# Side-chain replacements in a nanobody against a bacterial acylphosphatase

The target was a bacterial acylphosphatase.

Target sequence: MRARKFWVSGQVQGVGYRYFAVRVARELGLKGWVRNLSDGRVEAYAAGPARLLEDFEARLRQGPPAGEVRGVEVEDSSHDGRIEGFDIR

Starting nanobody, numbered sequentially along the chain: QVQLVESGGGLVQPGGSLRLSCAASGFTFSDYLMIWVRQAPGKGPEWIAYIGYKTSFIRDDSTKGRFTISRDNAKNTLYLQMTSLKPEDTALYYCARSRRSSSNEYYRGPGTQVTVSS

Predicted structure:
């Protein structure tokens, strides 16, 4: 099990991005969270098998239909075993 | 050392097809999301497709239905199958590896030229 953090830039707030991310993460069985940042980006943390985290990244780069993703930055992160679901924060 | 080397470009007539390849070495290929980017003369770079483990996405609506991204993890090779090529597809095409560090550096190849002209 691995964990990664993601920072999504573009037209990604107010377009259903966080709900999109939750839906995708739950479909993949990933644990973590997603939130809006004050600078206009969306930040996500996800934990799970490496291959599913790659697929999550692909979906984050796609984004919801109403949004426009300019870029996604990704970093390896520490696994937080206390997180049991995937929710908006 | 990370290396990405593209091939398969060339001169093709409108309506034609090309299959681009990206040979990867120096890292565990299957652990990274891979990306195809193109840059037409006088324009900025345009990312057009990416592929994770099994999930892929063609970003540009103008290439949707015409381009297909795939990978062969056993051969450390990324592919872009292009069909129904148009003059506006003329560009330098290169592959890139998604980053997973706090560094802003990313790795890409030198590219392969695709020219669509009658």
């Amino acid at each position: 099990m691995r964990a990664r953090k993601f920072w999504v830039s573009g037209q990604v707030q107010g377009v259903g991005y966080r709900y999109f991310a939750v839906r995708v993460a739950r479909e993949l069985g990933l644990k973590g969270w997603v939130r809006n940042l004050s600078d206009g980006r969306v930040e996500a943390y996800a934990a799970g098998p490496a291959r599913l985290l790659e697929d999550f990244e692909a979906r984050l780069r796609q984004g919801p239909p109403a949004g426009e993703v300019r870029g996604v930055e990704v970093e390896d992160s520490s696994h937080d075993g206390r997180i049991e679901g995937f929710d908006i924060r | 050392q990370v290396q990405l080397v593209e091939s398969g470009g060339g001169l093709v007539q409108p309506g034609g097809s090309l299959r681009l390849s990206c040979a990867a070495s120096g890292f565990t290929f299957s652990d990274y999301l891979m990306i195809w980017v193109r840059q037409a003369p006088g324009k900025g770079p345009e990312w057009i497709a990416y592929i994770g483990y099994k999930t892929s996405f063609i970003r540009d609506d103008s290439t949707k239905g015409r381009f297909t991204i795939s990978r062969d993890n056993a051969k450390n090779t990324l592919y872009l199958q292009m069909t129904s090529l148009k003059p506006e597809d003329t560009a330098l095409y290169y592959c890139a590896r998604s980053r997973r560090s706090s560094s802003n550096e990313y790795y890409r190849g030198p590219g392969t030229q695709v020219t669509v002209s009658s």

All structures and effects described here were computed, and none was measured.

## 1. F57N and S98I

The first variant combined F57N in CDR2 with S98I in CDR3. Binder F57 had rested against Q62 of a target helix, while S98 had hydrogen-bonded to target E57 and R61. According to the prediction, the variant bound far worse than the starting design, which remained the running best. No reliable pose emerged. Losing either the aromatic ring or the hydroxyl could have been responsible.

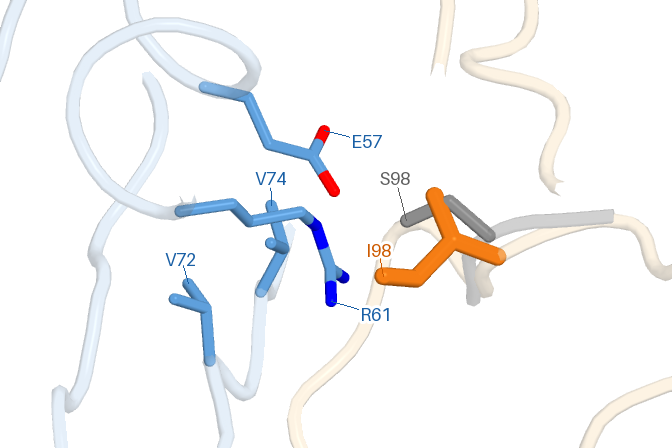
S98I laid onto the earlier design's pose, with the old side chain in gray, the new one in orange and target E57, R61, V72 and V74 in blue. The close-ups each come from a single predicted structure, whose polar contacts are dashed; a bond that most other predictions lack is treated as absent in the text.

## 2. Y50W and Y53F

Both replacements lay in CDR2. Binder Y50 had packed against target A58 and R61 and hydrogen-bonded to the backbone of R61 and Q62, while Y53 had contacted target R51 and bonded through its backbone to D55. The pair was classified computationally as affinity-reducing and was dropped. The variant could not be placed with confidence. Both positions stayed aromatic, so tryptophan's bulk or a missing hydroxyl may have mattered.

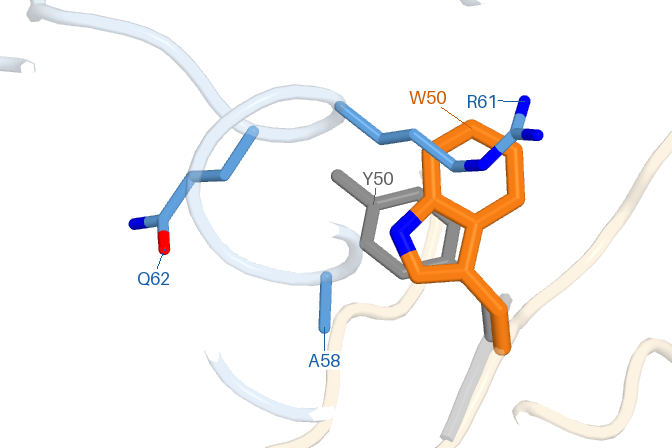
Y50W beside target A58, R61 and Q62.

## 3. S30I and L33I

In CDR1, S30 had only grazed target E54, whereas L33 had lain against E57, A58 and R61 of the target helix. The predicted effect of S30I with L33I was weaker binding, and neither was kept. The pose was uncertain. Isoleucine branches closer to the backbone than leucine and may have fitted the helix less well, although a greasy side chain at position 30 could also have been costly.

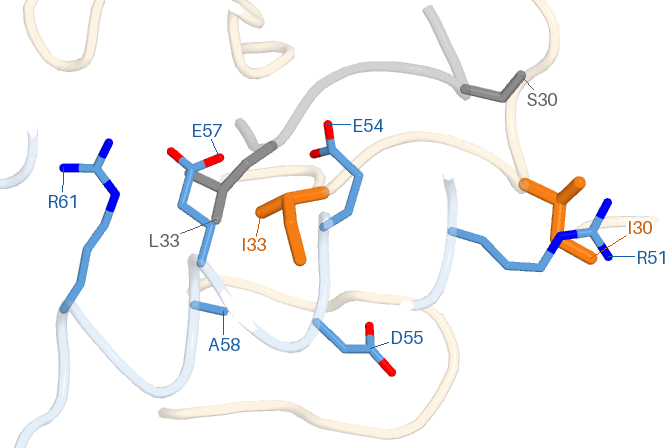
L33I and S30I with target R51, E54, D55, E57, A58 and R61.

## 4. R100D

R100D reversed the charge of a CDR3 arginine that had packed against the similarly charged target R4. Relative to the running best, it weakened the predicted interaction and was set aside. No dependable geometry was obtained. Any relief of repulsion was perhaps outweighed by losing a long packing surface and bringing an acid near target E75 and D76.

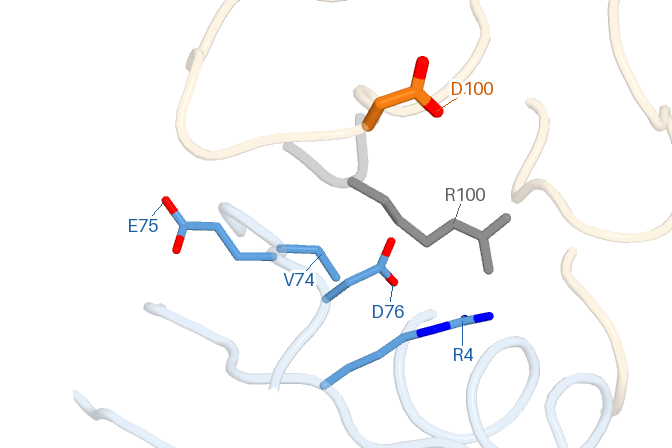
R100D laid onto the earlier design's pose, with target R4, V74, E75 and D76.

## 5. Y50Q

Y50Q replaced the CDR2 tyrosine that had engaged target A58, R61 and Q62. The variant was predicted to bind far worse than the running best, so tyrosine stayed. Its contacts could not be established. Glutamine can form hydrogen bonds, but its flexible, polar side chain may have been costly to bury without the packing that a ring provides.

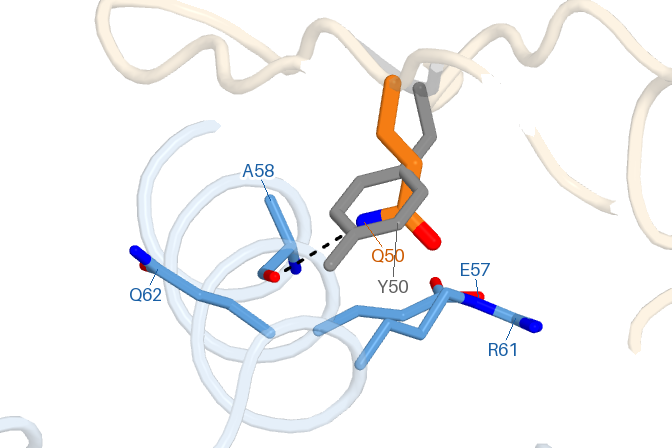
Y50Q near target E57, A58, R61 and Q62.

## 6. R59E

R59E reversed the charge of binder R59, a CDR2 residue in marginal contact with target V69. The prediction classed it as strongly affinity-reducing, and it was discarded. No credible pose was found, and so light a contact hardly explained the loss. Repulsion from nearby target E68 was one possibility.

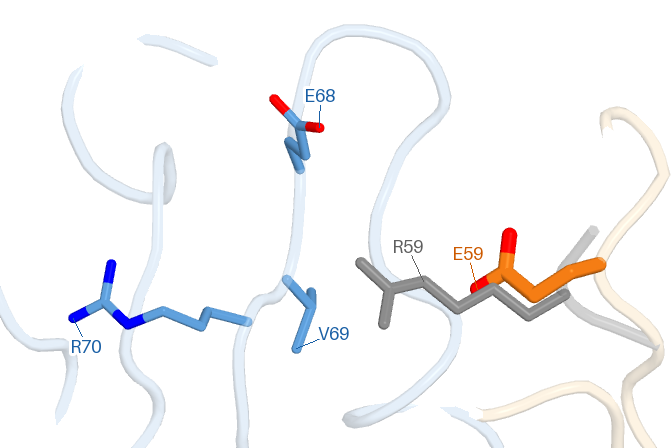
Binder R59E superimposed on the earlier design's pose, with target E68, V69 and R70.

## 7. D31E and S98W

D31E lengthened a CDR1 residue that had brushed target R4 and E54, and S98W replaced the serine bonded to target E57 and R61. The expected effect was much weaker binding, leaving the starting design in place. The complex was not modelled with confidence. An indole may have been too large for the serine's site, but its effect could not be separated from that of D31E.

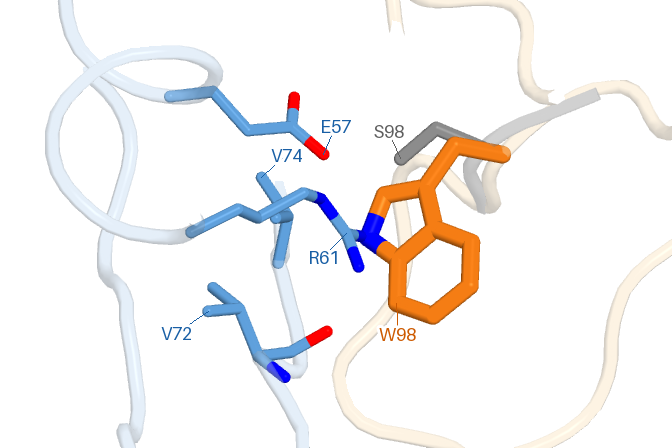
S98W laid onto the earlier design's pose, with target E57, R61, V72 and V74.

## 8. Y50G and E105G

This variant removed two side chains: that of Y50, which had contacted target A58, R61 and Q62, and that of E105 in CDR3, which had no stable partner on the target. Relative to the running best, the pair strengthened the predicted interaction, and both replacements were carried forward.

G50 made no lasting contact, and G105 only skimmed target E73. Elsewhere, binder F57 gained packing against target R61, R100 formed a backbone-to-backbone hydrogen bond with target D76, and N104 met target E73. Removing an acid and adding flexibility may have let CDR3 settle against this acidic strand, although neither replacement was tested alone.

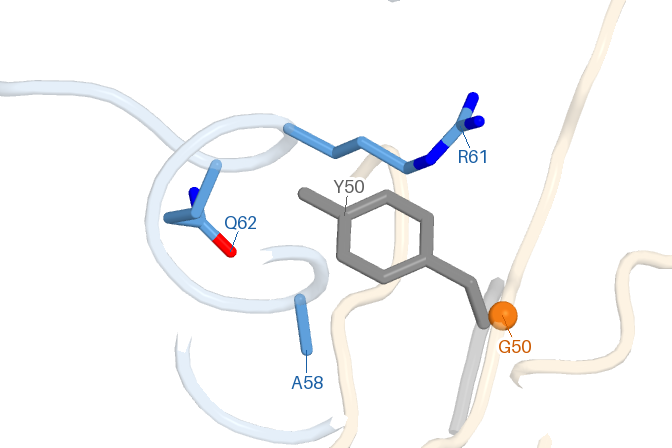
Y50G opposite target A58, R61 and Q62.

## 9. Y53S and S101N

Binder Y53 had packed against target R51 and made a backbone hydrogen bond to D55, while S101 in CDR3 had lightly touched target V74 and E75. According to the prediction, Y53S with S101N bound far worse than the running best, and the pair was dropped. No trustworthy pose resulted. Serine probably could not replace a ring lying against arginine, though asparagine might also have crowded the strand.

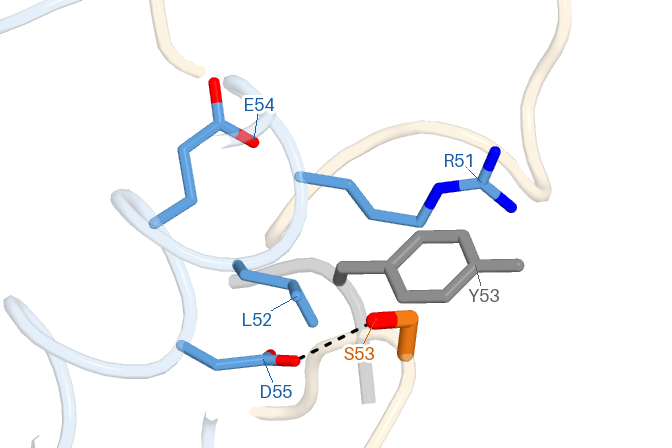
Y53S with target R51, L52, E54 and D55.

## 10. K54S

K54S shortened a CDR2 lysine whose backbone had hydrogen-bonded to target D55. It was computed to be strongly affinity-reducing and was not retained.

Serine kept the backbone bond and added its own bond to D55, but binder T55 lost its side-chain bond to that aspartate. Around target E54, binder L33 gained a backbone bond and R100 a salt bridge, while Y32 lost its backbone bond and the like-charged D31 moved away. These exchanges did not clearly explain so large a loss. The lysine's charge may have suited this acidic patch.

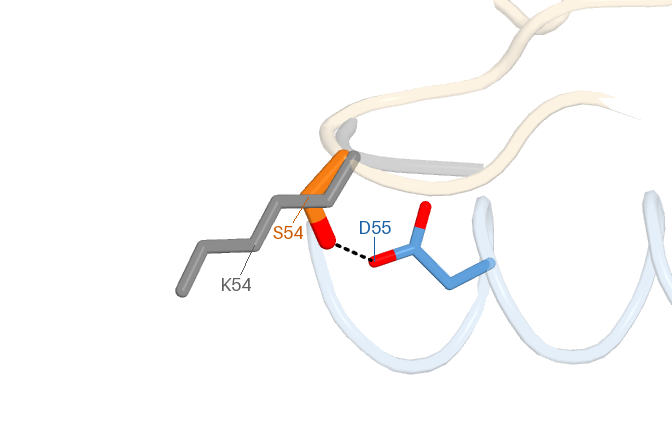
K54S beside target D55.

## 11. N104H

N104H altered the CDR3 asparagine that had packed against target E73. Its predicted effect was stronger binding, and the variant became the running best. Histidine preserved the contact with E73, added packing against target W7 and hydrogen-bonded to target E75. The imidazole, being both flat and polar, seemed to suit a site where an aromatic residue adjoined acidic ones.

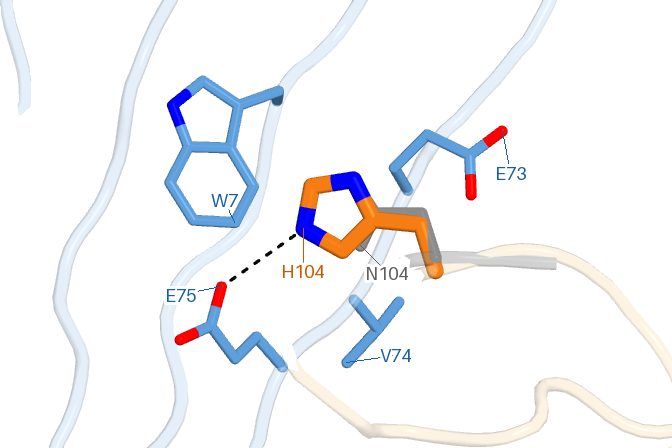
N104H with target W7, E73, V74 and E75.

## 12. G50Y

G50Y returned tyrosine to a position where glycine had made no persistent target contact. Relative to the running best, it made the modelled interaction stronger and was kept. The ring packed against target R61, plausibly supplying surface that glycine lacked. This suggested that the gain in variant 8 had come from E105G, with the loss of tyrosine merely tolerated.

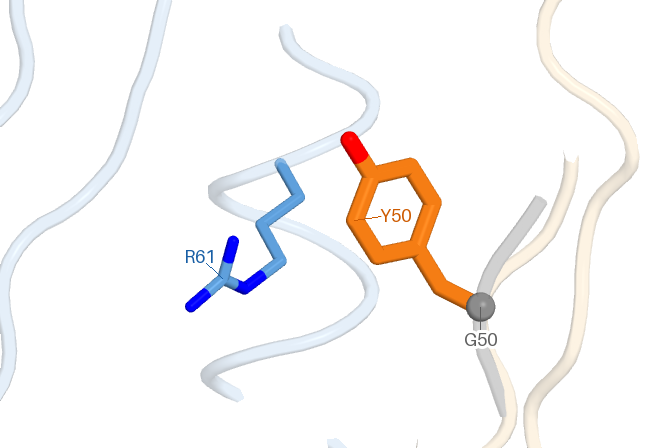
G50Y beside target R61.

## 13. I35F

I35F enlarged a CDR1 residue that had scarcely reached target R61. The variant was predicted to bind worse than the running best, so isoleucine stayed.

Phenylalanine packed against R61, and binder Y50 gained packing on target A58 and hydrogen bonds to the backbone of A58 and Q62. However, binder F57 lost its packing on R61, and binder R59 and G105 lost their bonds to target V69 and E73, respectively. The larger ring may have shifted the nanobody toward the helix at the expense of the strand.

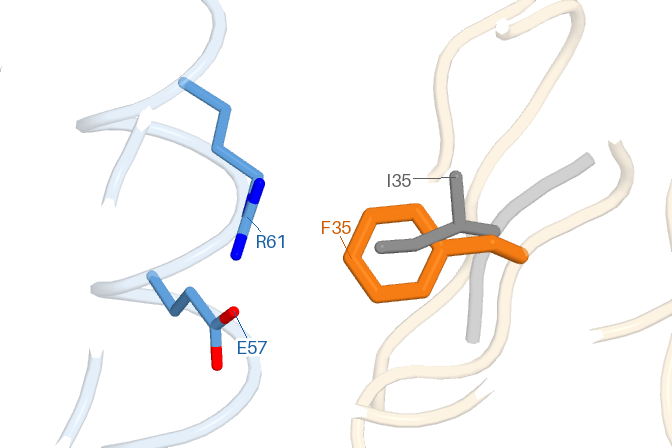
I35F near target E57 and R61.

## 14. Y53E and R100Q

Y53E replaced the tyrosine at target R51 and D55. R100Q replaced an arginine that, despite lying near target R2 and R4, had packed along R4, V74, E75 and D76, holding D76 by a salt bridge and a backbone bond. The pair was classed as strongly affinity-reducing in the prediction and was rejected. Its pose remained unresolved. Loss of the salt bridge, the aromatic packing or both offered a plausible explanation.

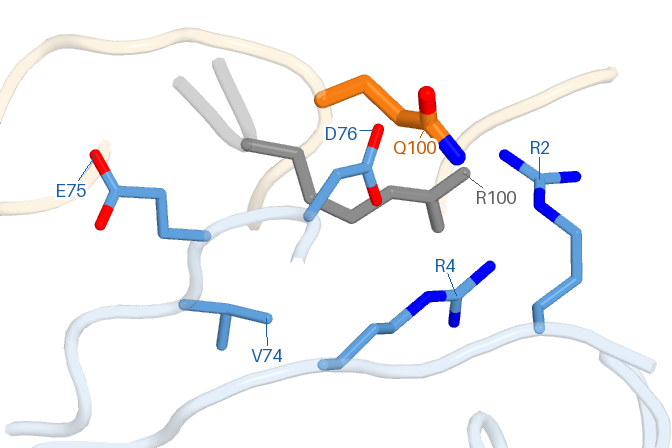
R100Q with target R2, R4, V74, E75 and D76.

## 15. I35T and H104R

Binder I35 had made only glancing contact with target R61, whereas H104 had packed against target W7 and E73 and bonded to E75. The computed effect of I35T with H104R was much weaker binding, and neither was adopted.

T35 made no stable contact, and R104 retained only the packing on E73. Binder G105 and Y106 also lost their hydrogen bonds to target E73 and V72, respectively. Positive charge apparently did not substitute for the fit of histidine, although I35T may have contributed.

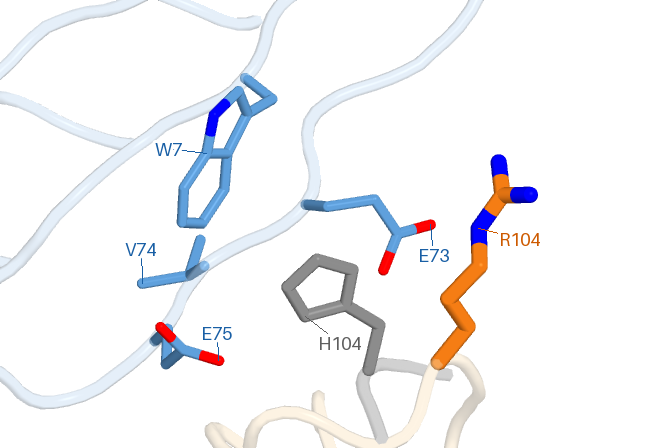
H104R with target W7, E73, V74 and E75.

## 16. R59I and S101R

Binder R59 had hydrogen-bonded to the backbone of target V69, and S101 had lain at the edge of target V74 and E75. Relative to the running best, R59I with S101R made the predicted interaction far weaker and was discarded. No reliable complex was obtained. Isoleucine could not supply the side-chain hydrogen bond, and arginine may have been too bulky at position 101.

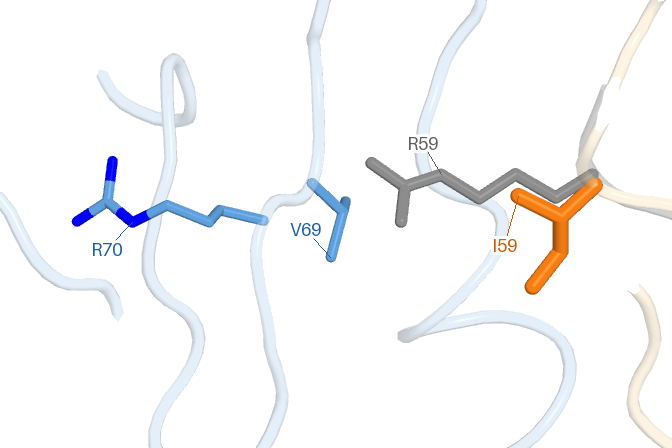
Binder R59I laid onto the earlier design's pose, with target V69 and R70.

## The final design and the target's preferences

The best design overall was variant 12, which differed from the start only by N104H and E105G. It was predicted to bind far better than the start, with a confidently modelled interface.

Final sequence: QVQLVESGGGLVQPGGSLRLSCAASGFTFSDYLMIWVRQAPGKGPEWIAYIGYKTSFIRDDSTKGRFTISRDNAKNTLYLQMTSLKPEDTALYYCARSRRSSSHGYYRGPGTQVTVSS

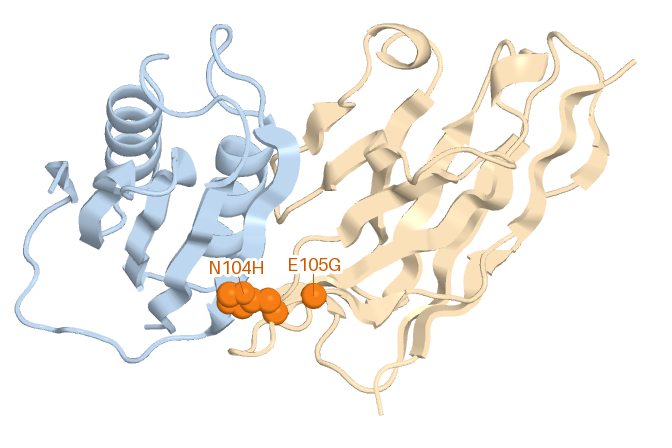
The whole final complex, with the target in pale blue, the binder in pale orange and the replacements N104H and E105G as orange spheres.

The predictions favored a binder that engaged the target's helix and its neighboring strand together. On the helix, binder L33, Y50 and F57 supplied aliphatic and aromatic packing around target R61, and Y53 lay against target R51. The backbone of binder residues 53 to 55 and the T55 hydroxyl held target D55. Tyrosine was preferred to glycine or glutamine at position 50, and lysine to serine at 54.

Along the strand, the predictions favored arginine at binder positions 59 and 100, reaching target V69 and D76, and histidine at 104, against target W7, E73 and E75. Glycine appeared preferable to glutamate at 105, where the backbone bonded to target E73, and binder Y106 linked helix and strand through target R61 and V72.

The predictions disfavored acids at binder positions 59 and 100 and phenylalanine at 35. On the less direct evidence of paired replacements, they also argued against enlarging S98 or S101 or exchanging Y53. Added contacts on the helix were not favored when they came with the loss of hydrogen bonds to the strand.